The starting design is a nanobody that sits against a helix and the neighboring loops of its target, a tail protein. All structures and binding effects described here are computed, and none has been measured.

Target sequence: MINYDFGDAAKALQVRLATFITDNAIDIPVKWYGGSGKFTTPDNSAWMRDTITVLDEIQDPCRWKRTEGFYTIDLFYPDDSGINSMYDTAKQLRVLFENQVFANVKCMNVENNPLPDEKPWLRLQLNINFYTEGM

Starting nanobody: QVQLQESGGGLVQAGGSLRLSCAASGSISSIDYMGWYRQAPGKEREFVAAILWTGWTGYADSVKGRFTISRDNAKNTVYLQMNSLKPEDTAVYYCAVRVGDPYGRSYWGQGTQVTVSS

Folding the sequences together gives this model.
């Protein structure tokens, strides 16, 4: 049975990001979706936030199910010096997810959303379109 | 600072089992990620298995079904149960831990040797 559960998709997406940043020594704190503790934003340094949104669940009686959603990563970098590093990180994350298949999650395009900065940080949001499906 | 203490490596015959442990100590408010990596002589370090704060796990394809990662939250300790060992599993195994607060830092153990004899 192909995995169509939202929790399984969230699991795979977060494990993939966490593994990548650990393996590459990207020492940028992450406010994790579903995290259990308070998150303290750093002073004058970069941080990230992830969010998982379910858009559609197609419920086929007994046969086929499809779950679609976005995995959203907000990058926050210092507004006085962080812009090149922010875009370098965003490029790495796009390569990590765009058009990749893992753990029965199929990531499609990655979109940059032009959202307002959150002072004192620059903000760049990546939206990773994904789906899972199975019978 | 966080310090990692790895244990459980050794010599084992093919088809055998080993259990690795990695205990994290120091000033730790939270742990986001605990994982195992390995490096064979002349090869690049590779991902083996990881477990998140939520208990969610991930595995490299080469070990899926044979290795099981688990953690004890009270002890800040991660375990890797390695079953059905093959000579190809021979490597130095490294523990990696990511602390989520205050700095989002990754810490690495010194490694423990696992040798699987044919």
């Amino acid at each position: 049975m192909i995995n169509y559960d939202f929790g399984d998709a969230a699991k795979a997406l977060q494990v993939r990001l966490a593994t990548f940043i650990t393996d590459n020594a990207i020492d940028i704190p992450v406010k994790w979706y579903g995290g259990s503790g308070k998150f303290t934003t750093p002073d004058n340094s970069a941080w990230m936030r992830d969010t998982i949104t379910v858009l559609d669940e197609i419920q086929d009686p007994c046969r086929w199910k499809r779950t679609e959603g976005f995995y959203t990563i907000d990058l926050f970098y210092p507004d006085d010096s962080g812009i090149n590093s922010m875009y370098d990180t965003a490029k790495q994350l796009r390569v990590l997810f765009e058009n990749q298949v893992f753990a029965n999650v199929k990531c499609m395009n990655v979109e940059n959303n032009p959202l307002p900065d959150e002072k004192p940080w620059l903000r760049l949001q990546l939206n990773i379109n994904f789906y899972t499906e199975g019978m | 600072q966080v310090q990692l203490q790895e244990s459980g490596g050794g010599l084992v015959q093919a088809g055998g089992s080993l259990r690795l442990s990695c205990a994290a100590s120091g000033s730790i408010s939270s742990i986001d990620y605990m994982g195992w990596y390995r490096q064979a002589p002349g090869k690049e370090r590779e991902f083996v298995a990881a477990i998140l704060w939520t208990g969610w796990t991930g595995y490299a394809d080469s070990v899926k079904g044979r290795f099981t990662i688990s953690r004890d939250n009270a002890k800040n300790t991660v375990y890797l149960q390695m079953n059905s060992l093959k000579p190809e599993d021979t490597a130095v195994y490294y523990c990696a831990v990511r602390v989520g607060d205050p700095y989002g830092r990754s810490y690495w153990g010194q490694g423990t040797q696992v040798t699987v004899s044919s």

Numbering runs sequentially along each chain, without an antibody scheme. The nanobody's CDR2 meets target A10, K11, Q14 and V15, while CDR1 covers target A18, T19 and T22 and reaches target W32. Framework residues Y37, R45 and F47 contact target T19 and D23, and CDR3 binds around target I21 and I26 to I28. Each mutant modifies the baseline, the best nanobody so far, and is compared with it.

## Y33R + G58M

Y33 lies against target A18, T19 and T22 and hydrogen-bonds to T19; G58 grazes target V15. The mutant is strongly disfavored by the calculation and has no reliable pose. Arginine may be a poor substitute for a ring on this uncharged patch, but methionine could also crowd the helix.

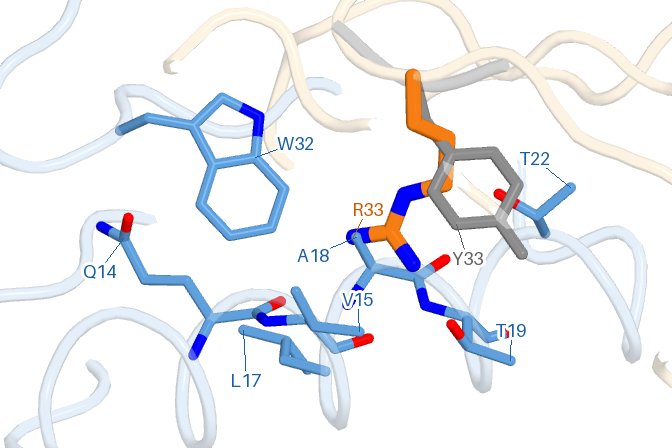
Y33R overlaid on the earlier pose near target A18, T19 and T22, with the old side chain gray, the new one orange and the target blue. Only one of the repeated predictions is pictured each time, with dashes for its possible hydrogen bonds; some don't hold up in repeat predictions, and the text doesn't count them.

## L52V

L52 rests against target Q14 and V15. With valine, the modelled interaction gets much weaker, and the binding mode becomes uncertain. Valine is one carbon shorter, which suggests that this hydrophobic contact depends on reach.

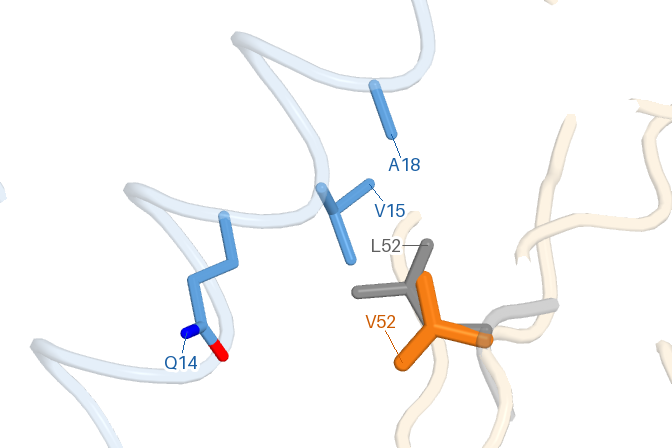
L52V beside target Q14, V15 and A18.

## T57S + A96G

T57 brushes target K11 and V15, and A96 brushes target T22. The predicted effect is strongly negative, with no dependable placement. Such light contacts do not explain the loss; the two deleted methyl groups may support the nanobody's own structure.

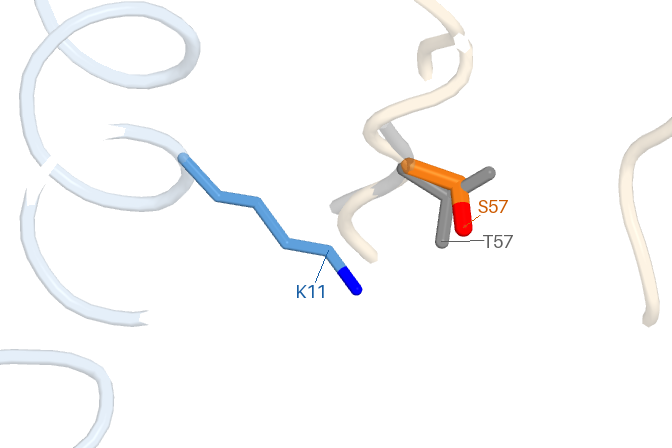
T57S overlaid on the earlier pose near target K11.

## R105P + S106L

R105 skims target D27, to which S106 hydrogen-bonds through its backbone. The pair is predicted to be highly deleterious, and the complex cannot be modelled with confidence. Proline may distort CDR3 and removes a positive charge near the aspartate, though leucine's bulk could equally be responsible.

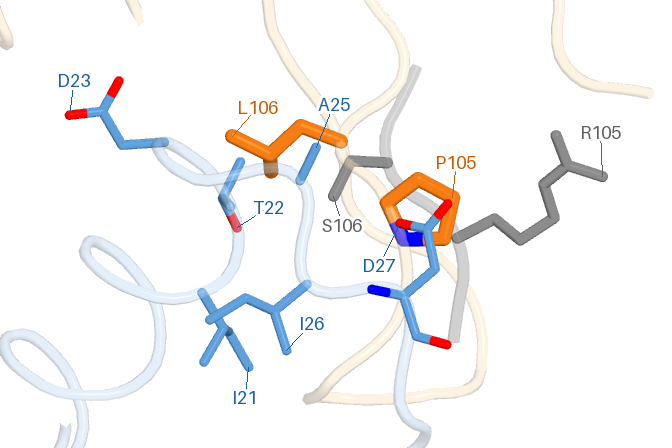
R105P + S106L overlaid on the earlier pose near target T22, I26 and D27.

## P102G

P102, in CDR3, makes no persistent contact with the target. The mutant is predicted to bind more tightly and becomes the baseline. G102 lightly touches target P29, T40 and P42. Releasing proline's backbone constraint probably lets CDR3 settle closer to these loop residues.

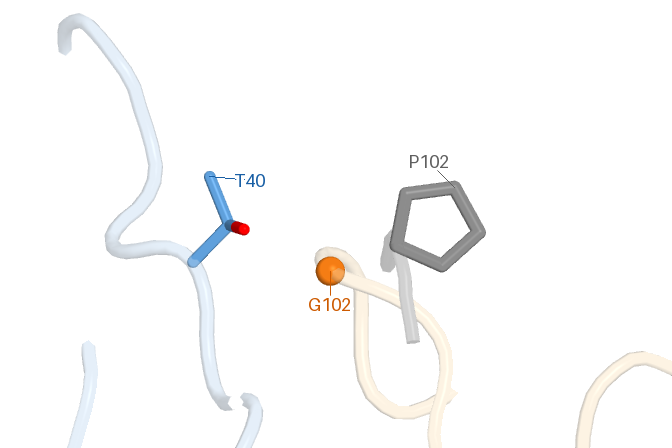
P102G near target T40.

## W56L + R98T

W56 leans on target K11. R98 lies against target I21 and hydrogen-bonds to the backbone of target I26 and I28. The modelled interaction gets far weaker, leaving no clear pose. Threonine is too short to reproduce arginine's bonds, a plausible cause that cannot be separated from the change at 56.

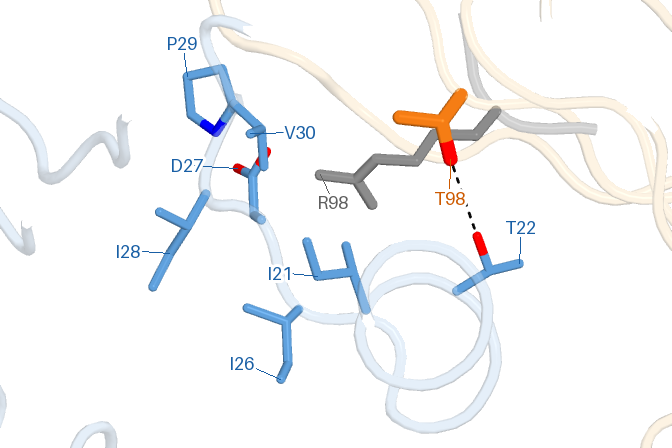
R98T near target I21, I26 and I28.

## G102Y + G104K

G102 grazes target P29, T40 and P42, while G104 skims target I26 through P29. This mutant is heavily disfavored by the calculation, and its position is unresolved. Either large side chain could obstruct the approach of CDR3 or forbid a backbone turn that glycine allows.

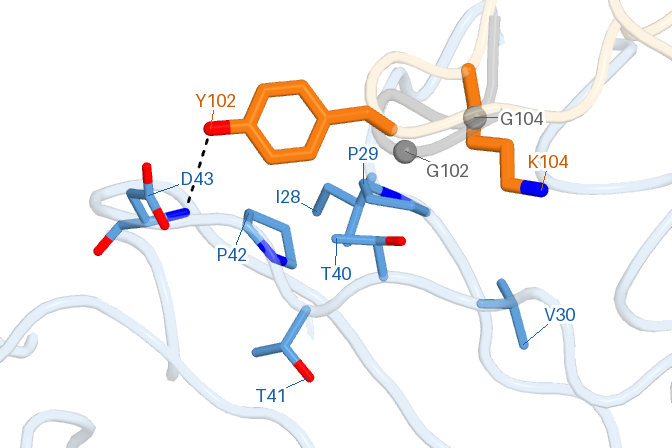
G102Y + G104K near target I28, P29, T40 and P42.

## T54N + Y103R

T54 has no consistent target contact, and Y103 brushes target D27, I28 and P29. The predicted effect is positive, and both mutations join the baseline. N54 now just reaches target Q14, while R103 stays lightly in touch with target D27 and P29. Arginine may complement the aspartate's charge, but no salt bridge appears, and neither mutation can be credited alone.

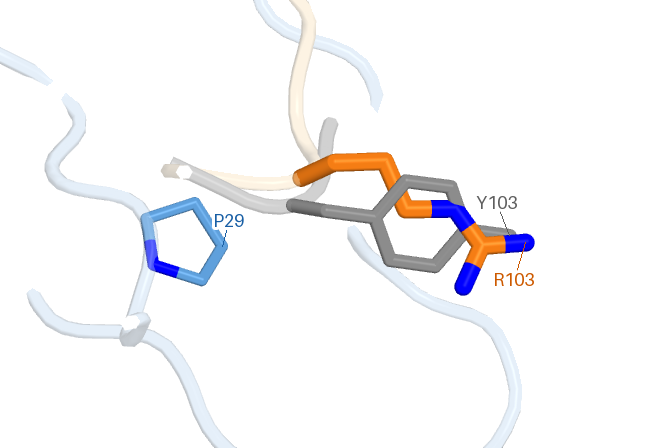
Y103R near target P29.

## D32S

The nanobody's D32 hydrogen-bonds to target W32. Serine is predicted to bind more weakly. It keeps only a glancing contact with the tryptophan, probably because its shorter side chain cannot accept the hydrogen bond from the same position.

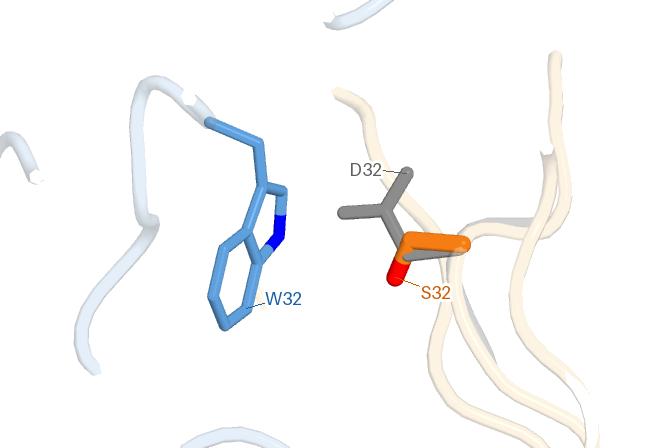
D32S beside target W32.

## D32Q + Y33T

D32 bonds to target W32, and the neighboring Y33 covers target A18, T19 and T22. The combination is predicted to be strongly deleterious. Q32 nonetheless keeps the hydrogen bond, rests against W32 and bonds to the backbone of target K38. Nanobody Y37 also gains contact with target T22, and R98 bonds to the backbone of target I21. T33, however, only grazes A18 and T22 and loses T19. The missing tyrosine plausibly outweighs all the additions.

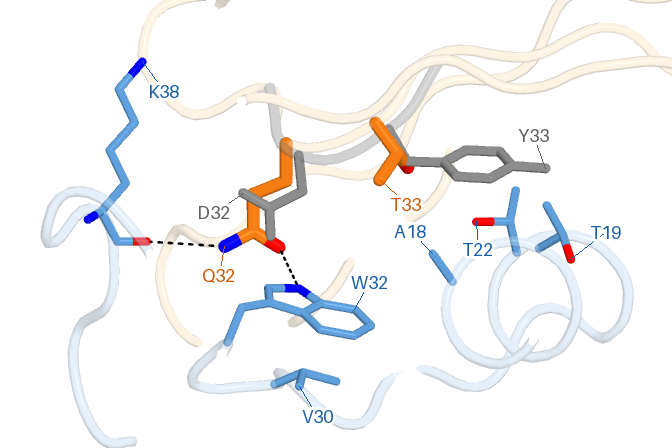
D32Q + Y33T near target A18, T19, T22, W32 and K38.

## D32W + G102K

D32 supplies the bond to target W32, while G102 brushes target P29, F39, T40 and P42. The predicted effect is sharply negative, and no trustworthy pose emerges. Tryptophan lacks aspartate's acceptor oxygens, and lysine may crowd the target loops; either could account for the result.

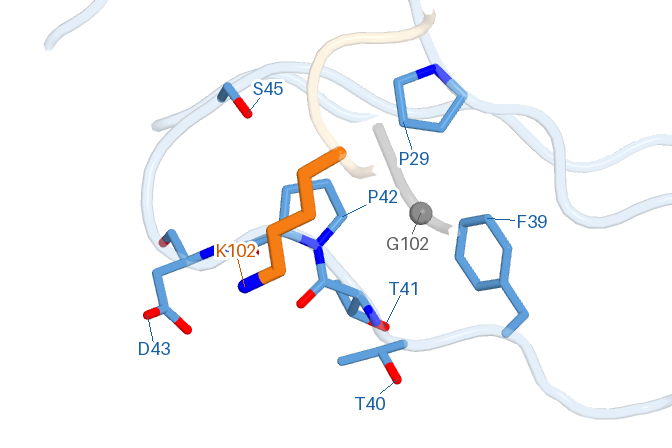
G102K overlaid on the earlier pose near target P29, F39, T40 and P42.

## W53E + W56D

In this baseline, W53 lies against target W32 and G35, and W56 against target A10 and K11. The mutant is predicted to bind far more weakly. D56 keeps contact with K11 and forms a salt bridge to it, but E53 merely skims target S36. An exposed charge pair apparently cannot repay the lost aromatic surface.

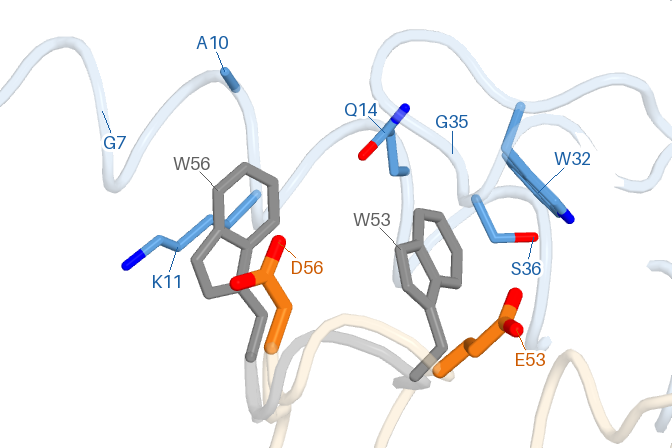
W53E + W56D near target K11, W32, G35 and S36.

## L52I + W56G

L52 contacts target Q14 and V15, and W56 covers target A10 and K11. The pair is favored by the calculation and is carried forward. I52 preserves leucine's contacts, while G56 only brushes K11 and V15. Nanobody N54 now lies against K11 and hydrogen-bonds to Q14, although W53 loses its contact with target G35.

Removing the large ring may let N54 approach the helix, though the two mutations are not tested separately. W56 is dispensable here, which points to W53 as the likelier loss in the previous mutant. Isoleucine branches like valine but retains leucine's size, consistent with a need for volume at 52.

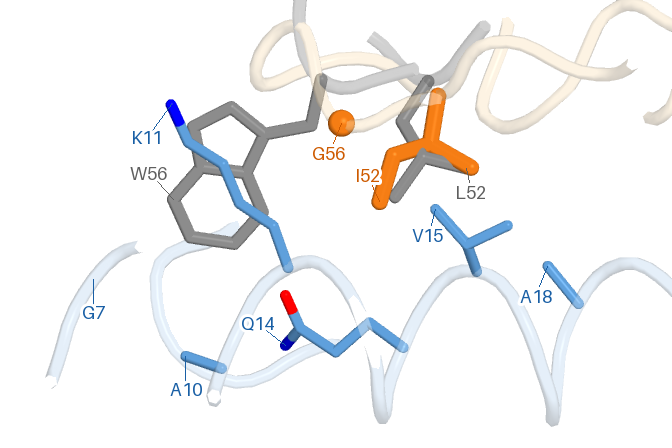
L52I + W56G near target A10, K11, Q14 and V15.

## G56L + S106G

G56 lightly touches target K11 and V15; S106 now only grazes target T22 and D27. The modelled interaction gets much weaker, without a credible pose. Leucine might disturb the new CDR2 arrangement, or glycine might loosen CDR3. The light contacts cannot distinguish these possibilities.

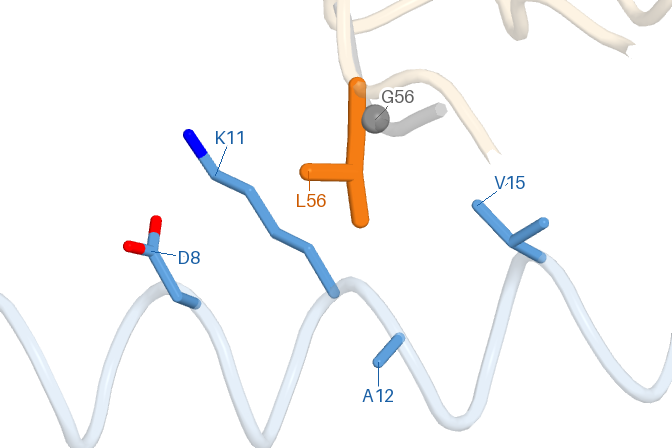
G56L near target K11 and V15.

## Y33T + G104F

Y33 still covers target A18, T19 and T22, and G104 runs past target I26 through P29. The mutant is strongly disfavored by the calculation and cannot be placed reliably. Threonine again removes the ring from the helix, while phenylalanine adds bulk where there may be little room. Both fit earlier losses, but neither is isolated.

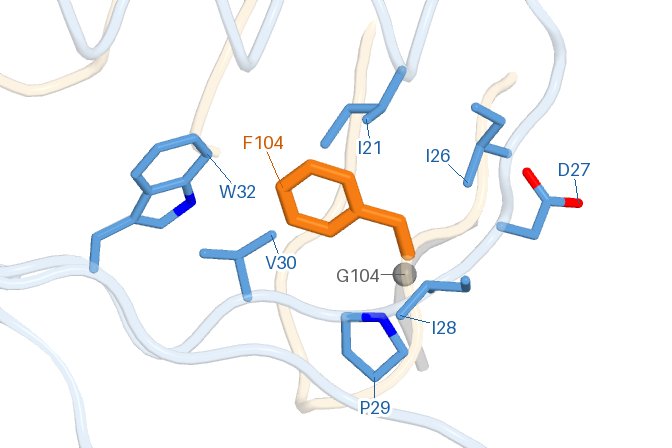
G104F overlaid on the earlier pose near target I26, D27, I28 and P29.

## N54F

N54 lies against target K11 and hydrogen-bonds to target Q14. Phenylalanine is predicted to be highly deleterious. F54 instead contacts target W32, G34 and G35, while nanobody W53 loses target Q14 and W32, and Y37 gains target T19. The new ring seems to compete with W53 for its site, while also giving up the bond to Q14.

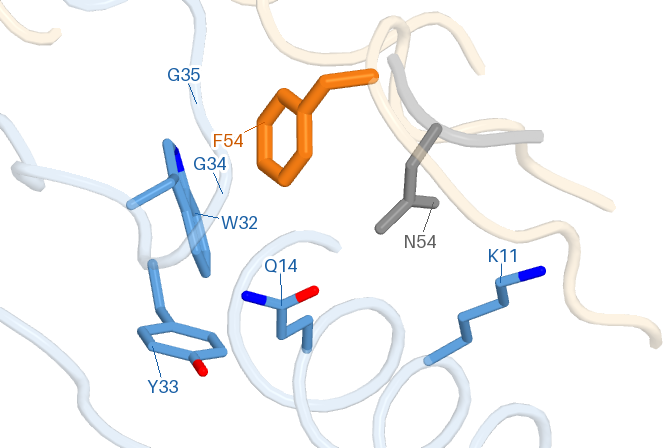
N54F near target K11, Q14, W32, G34 and G35.

## The final design

The best design carries L52I + T54N + W56G + P102G + Y103R. It has a confidently modelled interface and is predicted to bind far more tightly than the starting nanobody.

Final nanobody: QVQLQESGGGLVQAGGSLRLSCAASGSISSIDYMGWYRQAPGKEREFVAAIIWNGGTGYADSVKGRFTISRDNAKNTVYLQMNSLKPEDTAVYYCAVRVGDGRGRSYWGQGTQVTVSS

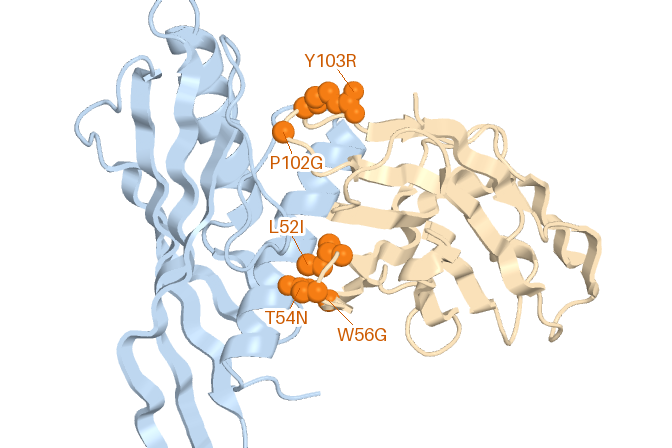
The final complex, with the target pale blue, the nanobody pale orange and the side chains that differ from the start as orange spheres.

The predictions favor a binder that covers the target helix with hydrophobic and aromatic side chains and holds its edges with polar bonds. Single mutations support leucine-sized bulk at nanobody position 52 against target Q14 and V15, a hydrogen-bond acceptor such as D32 facing target W32, asparagine over phenylalanine at 54 beside target K11 and Q14, and glycine over proline at 102.

Paired mutations suggest, less directly, keeping Y33 over target A18, T19 and T22, W53 against target Q14 and W32, and the long R98 reaching the backbone of target I26 and I28. The framework contacts are never mutated: F47 meets target T19, W108 meets target T22, and Y37 and R45 meet target D23, with R45 forming a salt bridge.

The calculations favor glycine at 56 alongside I52, and R103 alongside N54. They argue against bulk at 102 and 104, against shortening the side chains that cover the helix, and against trading the aromatic contact with target W32 for charge.